Changing a nanobody against a DGQHR domain-containing protein

The surface this nanobody covers is a short, exposed strand flanked by loops and helices, with aromatic side chains bordered by polar and charged ones. It belongs to a DGQHR domain-containing protein from Pseudomonadota. All structures and binding changes here come from a computational model judging predicted interfaces, and none is measured.

Target sequence: MATEVIGTASRKKVVRTRKTTAYPALLMTQNKHRFYFTTIPVDDIFNYCFVARRDEDPGAGFQRALNESRADDIAAYLAVGTGSIPSNVVLSAQDNANFAYNRKTKSISFARETAAFLVLDGQHRLWGYQKCSVRHRVPVCSGQLIPDTALSFSSATAGASPSLN

Starting nanobody: QVQLVESGGGLVQAGGSLRLSCAASGLTFSNPDRGWFRQAPGKEREFVAAILSDGSTDYADSVKGRFTISRDNSKNTQYLQMNSLKPEDTAVYYCAASEGSSGGGLLIFAYWGQGTQVTVSS

A model of the two together, with the target as the first chain:
Amino acid sequence: MATEVIGTASRKKVVRTRKTTAYPALLMTQNKHRFYFTTIPVDDIFNYCFVARRDEDPGAGFQRALNESRADDIAAYLAVGTGSIPSNVVLSAQDNANFAYNRKTKSISFARETAAFLVLDGQHRLWGYQKCSVRHRVPVCSGQLIPDTALSFSSATAGASPSLN
Amino acid sequence: QVQLVESGGGLVQAGGSLRLSCAASGLTFSNPDRGWFRQAPGKEREFVAAILSDGSTDYADSVKGRFTISRDNSKNTQYLQMNSLKPEDTAVYYCAASEGSSGGGLLIFAYWGQGTQVTVSS
Repeated sequence: MATEVIGTASRKKVVRTRKTTAYPALLMTQNKHRFYFTTIPVDDIFNYCFVARRDEDPGAGFQRALNESRADDIAAYLAVGTGSIPSNVVLSAQDNANFAYNRKTKSISFARETAAFLVLDGQHRLWGYQKCSVRHRVPVCSGQLIPDTALSFSSATAGASPSLN
Repeated sequence: QVQLVESGGGLVQAGGSLRLSCAASGLTFSNPDRGWFRQAPGKEREFVAAILSDGSTDYADSVKGRFTISRDNSKNTQYLQMNSLKPEDTAVYYCAASEGSSGGGLLIFAYWGQGTQVTVSS
């Protein structure tokens, strides 16, 4: 009975005030856009992400169609216990993330809030982790990106890199 | 085909109230996670509220205590009661629904409405 209590509740919904953890990050700048490359334990991030897909929006062609079968395949791949997923998850920090970069410590921090990050790429990878018990530290590219124009990061060809092998 | 249609938006004076509705049709999952987001001109879409399949709710800090999300699964409809409105609440409001409901904390909003304008005048 008590065997699931602690881990299950905390992973699905973190019910608490804002708490931040700093993650070492490499800053890169392209045309005034700031990108922060880091690694984050997947449990520290997917609870604060959301995926947005708009099937009826003419512009939705930039976002990958959600496909649960693909997420199931990734979960099965992870469950074998020998695979790896080296591709970046690309996240856009929303205002409620209070996303910050500390230049002295060269680290990022964010608030652990619902829907703090929009997933621009890697939605099936994150969904795959959610469907299984395997947990890894995952590579993350993040920033406070321009929401609709940031679709260039998630173009179907570029954001769909099958580096998942 | 899944469609989400928002209604109830409009112009209201600061301190006033509005109730948004979002009717869903074509949903195949009986108890999806539900969400409300908003987007002001020149800003990114931001989270407002969610009600999950287990009935738990969460709100953006900027709306806590003023907004209440609810649902009526028998009508495939979700609601956002917005009280004590401020000019900062002016935005297009979008409802969202998941394709599934379980497995973790990742919110997978597969379906979105076209939005309803809320304008709060001072």

Numbering runs sequentially along each chain, without an antibody scheme. At the start, binder residues 106 to 109, in the CDR3 loop, run alongside the target's Phe46 to Arg53, while framework residues Phe37, Phe47 and Trp112 add hydrophobic contact. Each mutant is compared with the template, the best design so far, and every change is in the binder.

Let's begin with Leu52Phe in CDR2 and Gly103Lys in CDR3. Leu52 has no lasting contact, and Gly103 only grazes the target's Gln130. The pair leaves predicted binding about the same, so the template stays. Phe52 brushes the target's Thr114, Lys103 finds no partner, and the binder shifts, taking its Trp112 off the target's Arg54. Neither larger side chain appears to find much to hold.

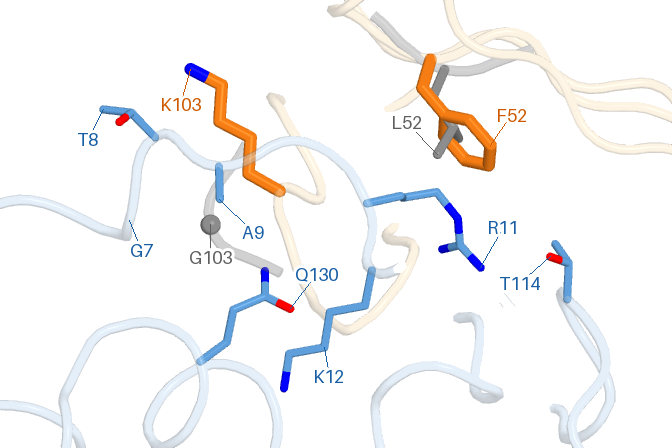
Gly103Lys and Leu52Phe near the target's Thr114 and Gln130, with old side chains gray, new ones orange and target residues blue. Only one of the repeated predictions is pictured each time, with dashes for its possible hydrogen bonds; the discussion ignores those that don't recur across predictions.

Leu107, in CDR3, forms backbone hydrogen bonds with the target's Cys49 and Val51 and rests against its Phe50. Introduced into this binder, Leu107Phe is a large setback for predicted binding and is dropped. The mutant cannot be placed reliably, so its contacts are unknown. A rigid ring may be too bulky to fit while the backbones stay paired.

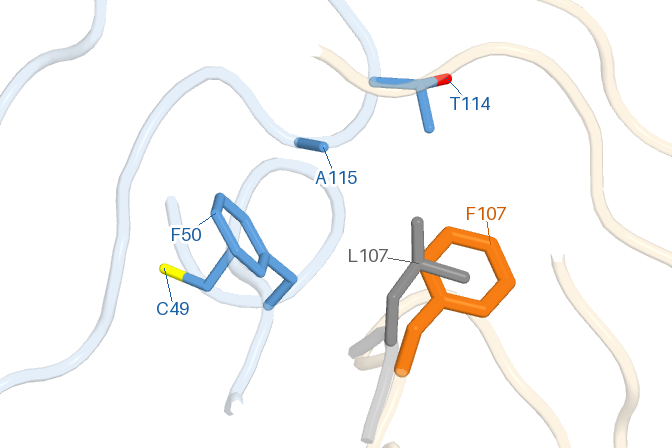
Leu107Phe with the target's Cys49, Phe50, Thr114 and Ala115.

Pro32 in CDR1 and Thr57 in CDR2 make no consistent contact with the target. If Pro32Arg and Thr57Ile are made, binding is predicted to be better, and this mutant becomes the template. The new residues make no consistent contact either. The binder resettles, its Trp112 leaving the target's Arg54 and its Glu99 approaching the similarly charged Glu68 of the target. These contacts do not explain the gain.

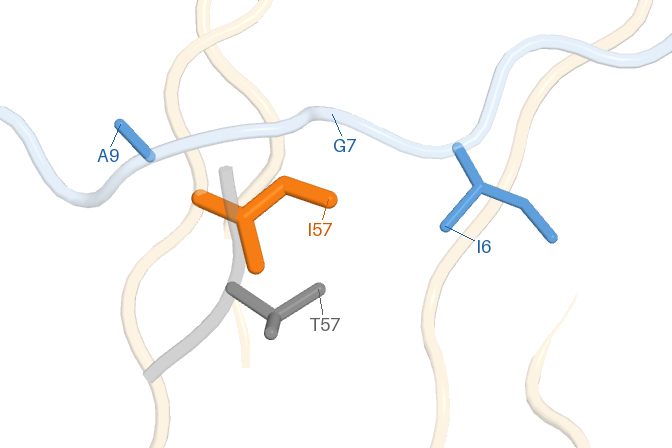
Thr57Ile with the target's Ile6, Gly7 and Ala9.

Now consider Asp54Ser and Asp58Phe, both in CDR2. Asp54 has no regular partner, while Asp58 forms a salt bridge with the target's Arg16 and lies against its Thr114. Together the changes hurt predicted binding and are discarded. Ser54 remains unengaged, and Phe58 keeps the Thr114 contact but cannot form the salt bridge. The binder moves, also breaking a bridge between its Asp61 and the target's Arg18. The ring may offer too little in return for these losses.

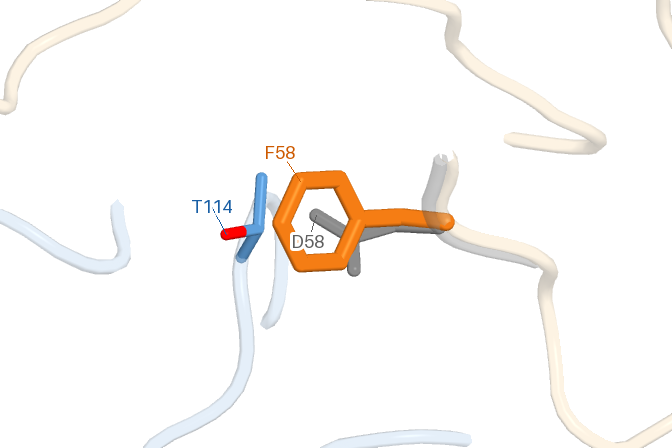
Asp58Phe beside the target's Thr114, with the old binder laid onto the new pose.

The next mutant combines Asp58Gly with Leu106Val. Asp58 still has its Arg16 and Thr114 contacts. Leu106, in CDR3, sits against the target's Cys49, Val51, Leu126 and Trp127, and its backbone bonds to the target's Phe46 and Gln130. The combination is a predicted improvement and becomes the template. Gly58 only skims Thr114, while Val106 keeps the backbone bonds and trades Val51 for the target's Phe50. As the binder repositions, its Phe37 reaches the target's Ala52 and its Asp61 settles against the target's Asp95 and Asn96. The binder's Glu46 also escapes the like charge of Asp95, though its Phe47 leaves Thr114. Smaller residues may allow a better seating. Both salt bridges lost in the previous mutant disappear here too, so they seem dispensable.

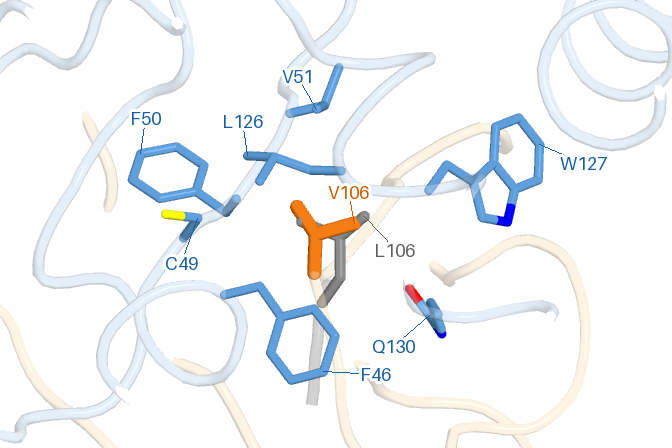
Leu106Val among the target's Phe46, Cys49, Phe50, Val51, Leu126, Trp127 and Gln130.

Glu99, in CDR3, now leans on the target's Trp127 and lies near its Glu68. If Glu99Asp is made, binding is expected to be poorer, so glutamate stays. Asp99 remains near Glu68 but no longer reaches Trp127, and the binder's Ile108 loses the target's Val51. The shorter side chain probably keeps the repulsion while giving up useful packing.

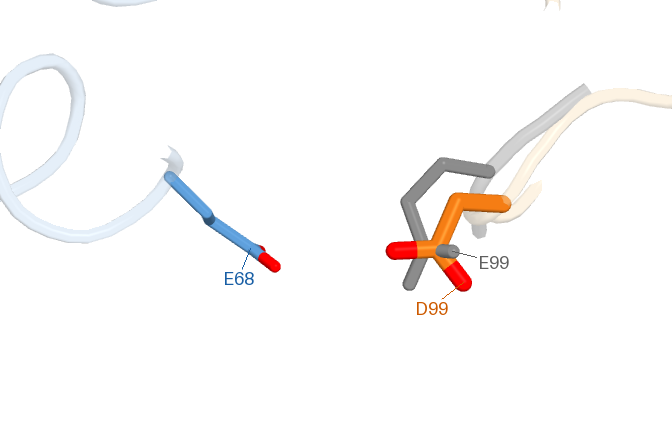
Glu99Asp near the target's Glu68, with the old binder laid onto the new pose.

Let's turn to Tyr59Ser in CDR2 and Tyr111Ile in CDR3. Tyr59 bonds to the target's Asn96 through its backbone, and Tyr111 has no persistent contact. Predicted binding hardly changes, and the template is retained. Ser59 only grazes Asn96, Ile111 stays unengaged, and the binder's Phe109 gains a backbone bond with the target's Arg53. The loss and gain may cancel, and neither ring seems essential in this template.

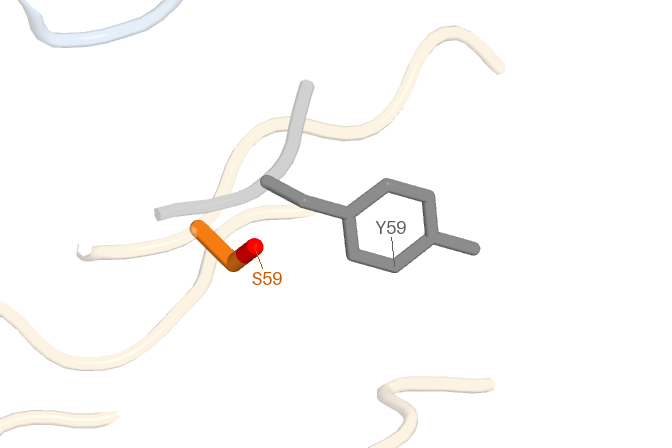
Tyr59Ser, with no target residue close enough to be drawn.

Leu52 now touches the target's Thr114, and Leu107 still pairs with the target strand while covering its Phe50. Introduced together, Leu52Tyr and Leu107Val are a setback for modelled binding and are not kept. Tyr52 maintains the Thr114 contact. Val107 preserves the backbone bonds but loses Phe50. Tyrosine may share the blame, but alongside the phenylalanine result, this suggests that position 107 needs leucine's combination of reach and flexibility.

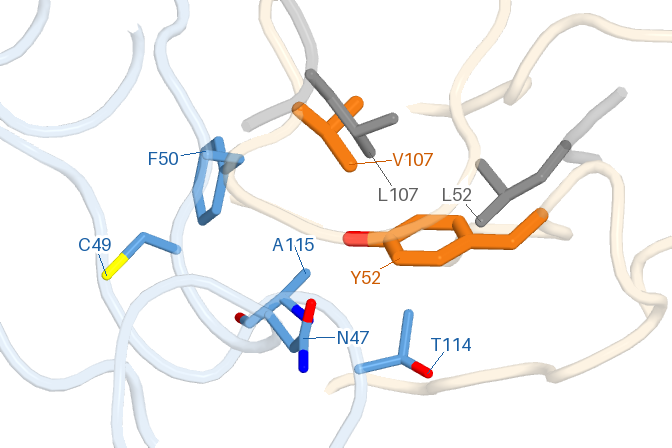
Leu107Val and Leu52Tyr with the target's Cys49, Phe50, Thr114 and Ala115.

Gly58 makes only glancing contact with the target's Thr114, and Ser101 in CDR3 has no regular partner. With Gly58Asn and Ser101Thr, binding is predicted to be poorer, and the template stands. Asn58 presses against Thr114 and hydrogen-bonds to it, while Thr101 stays unengaged. The binder moves, however, separating its Phe37 from the target's Ala52 and its Asp61 from the target's Asp95. A new local bond may not repay a disturbed fit elsewhere.

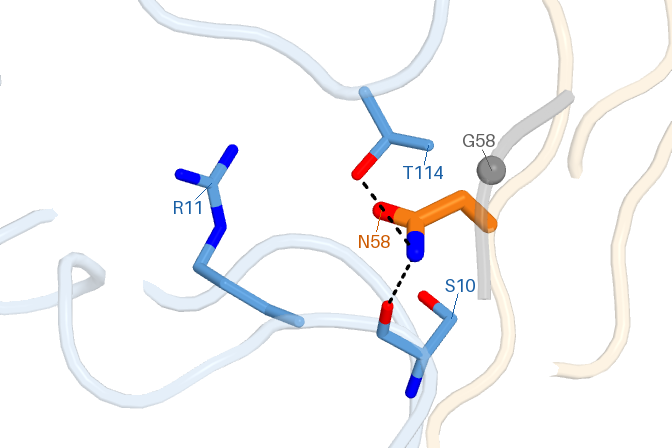
Gly58Asn with the target's Ser10, Arg11 and Thr114.

Take Glu99Asp again, this time with Val106Gly. Glu99 rests on the target's Trp127 near its Glu68, and Val106 sits against the target's Cys49, Phe50, Leu126 and Trp127. The pair hurts predicted binding severely and is rejected. No dependable placement emerges. Since Glu99Asp alone costs less, glycine probably adds to the damage by emptying a hydrophobic site and loosening the loop.

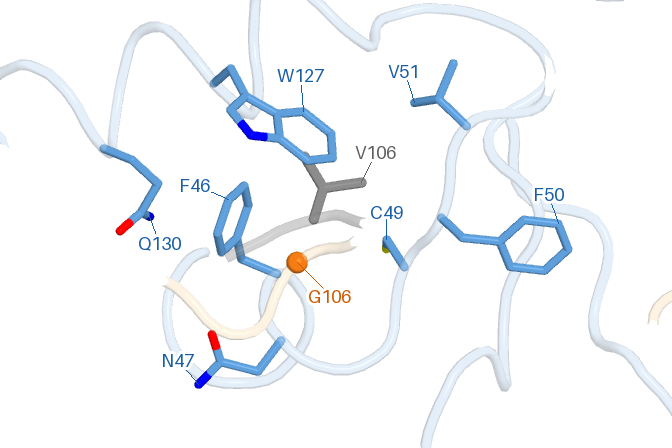
Val106Gly among the target's Phe46, Cys49, Phe50, Val51 and Trp127.

Ser98, near the start of CDR3, makes no sustained contact with the target. On its own, Ser98Thr is an improvement for predicted binding and enters the template. Thr98 makes no sustained contact either, though the binder's framework Glu44 now meets the target's Asp148. The contacts give no clear explanation. Threonine's branched side chain favors an extended backbone and might steady the base of the loop.

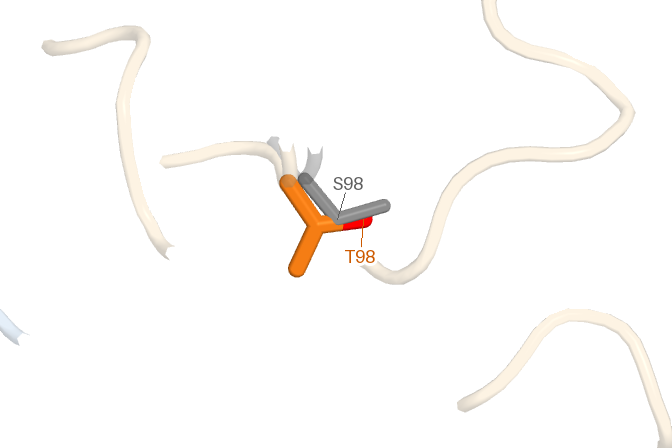
Ser98Thr, with no target residue near enough to be drawn.

In this template, Gly58 skims the target's Thr114, and Val106 contacts its Cys49, Phe50 and Leu126. If Gly58Ser and Val106Leu are made, binding is expected to be poorer, so neither is carried forward. Ser58 sits more fully against Thr114, and Leu106 additionally reaches the target's Val51 and Trp127. More contact is thus no guarantee of a better prediction. The smaller pair may fit with less strain, though the two positions cannot be judged separately here.

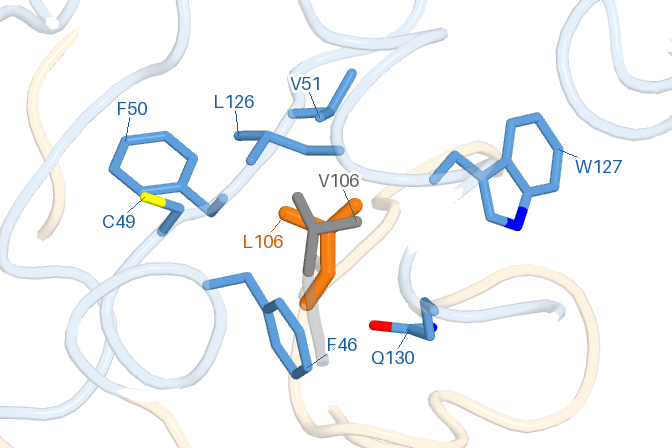
Val106Leu among the target's Cys49, Phe50, Val51, Leu126 and Trp127.

Let's look at Gly105Thr and Tyr111Gln, both in CDR3. The Gly105 backbone bonds to the target's Asn47, and Tyr111 now lies against the target's Arg64. The changes hurt predicted binding and are set aside. Thr105 touches the target's Phe46 but loses the Asn47 bond, and Gln111 lets go of Arg64. The binder's Val106 also loses its contact with the target's Phe50 and its bond to the target's Gln130. A side chain at 105 may displace its neighbor, although the lost tyrosine could contribute.

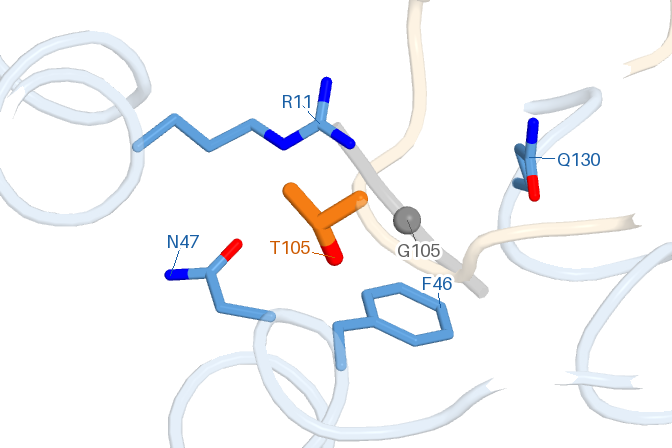
Gly105Thr with the target's Phe46, Asn47 and Gln130.

Further along CDR3, Ile108 nestles against the target's Val51 and Trp127, while Phe109 lies on the target's Phe50 and pairs with the Val51 backbone. Introduced together, Ile108Thr and Phe109Asn are a major setback for predicted binding and are discarded. The model finds no convincing arrangement for the complex. Smaller, polar side chains probably cover this hydrophobic surface poorly, though either change could dominate.

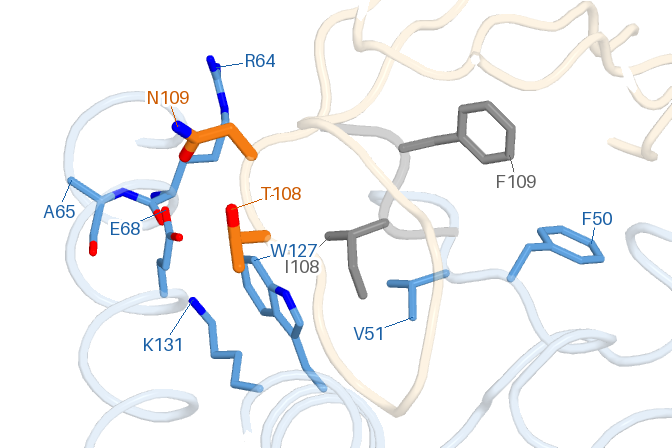
Phe109Asn and Ile108Thr near the target's Phe50, Val51 and Trp127, with the mutant laid onto the earlier design's pose.

Gly105 holds its backbone bond to the target's Asn47. If Gly105Asn is made alone, binding is predicted to be poorer, and glycine stays. Asn105 touches the target's Phe46 and forms hydrogen bonds with its Asn47 and Gln130. Yet the binder shifts, and its Val106 loses the target's Phe50, just as with Thr105. Glycine's small size and backbone freedom probably let its neighbor seat properly.

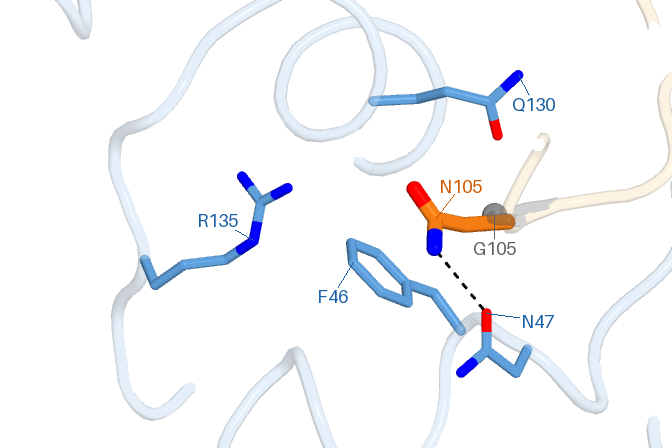
Gly105Asn with the target's Phe46, Asn47, Gln130 and Arg135.

The best design overall carries Pro32Arg, Thr57Ile, Asp58Gly, Ser98Thr and Leu106Val. It is predicted to bind far better than the starting nanobody, and its interface is modelled with confidence.

Final nanobody: QVQLVESGGGLVQAGGSLRLSCAASGLTFSNRDRGWFRQAPGKEREFVAAILSDGSIGYADSVKGRFTISRDNSKNTQYLQMNSLKPEDTAVYYCAATEGSSGGGVLIFAYWGQGTQVTVSS

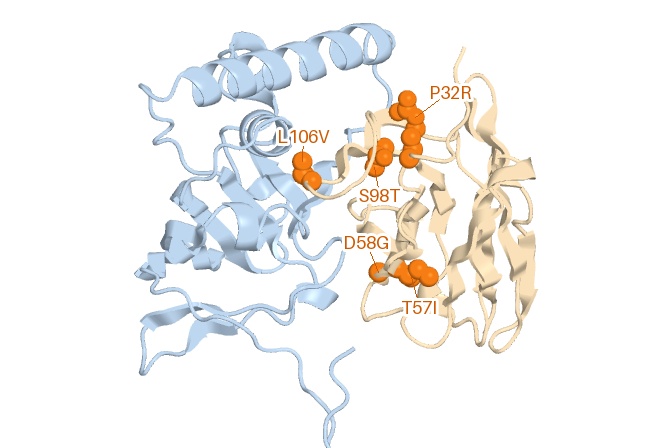
The final complex, with the target pale blue, the binder pale orange and side chains that differ from the start as orange spheres.

Against this target, the predictions favor a CDR3 that pairs its backbone with the target's Phe46, Cys49 and Val51 and covers the hydrophobic surface around the target's Phe50, Leu126 and Trp127. Binder positions 106 to 109 carry that interface, with a compact valine at 106, leucine at 107, and the hydrophobic isoleucine and phenylalanine at 108 and 109. The binder's framework Phe37, Phe47 and Trp112 extend the cover. The predictions also favor glycine at 105, threonine at 98, the longer glutamate over aspartate at 99, and glycine at 58 in company with Val106. They argue against a ring at 107, stripping or making polar the side chains at 106, 108 and 109, and adding peripheral hydrogen bonds at the cost of the central fit.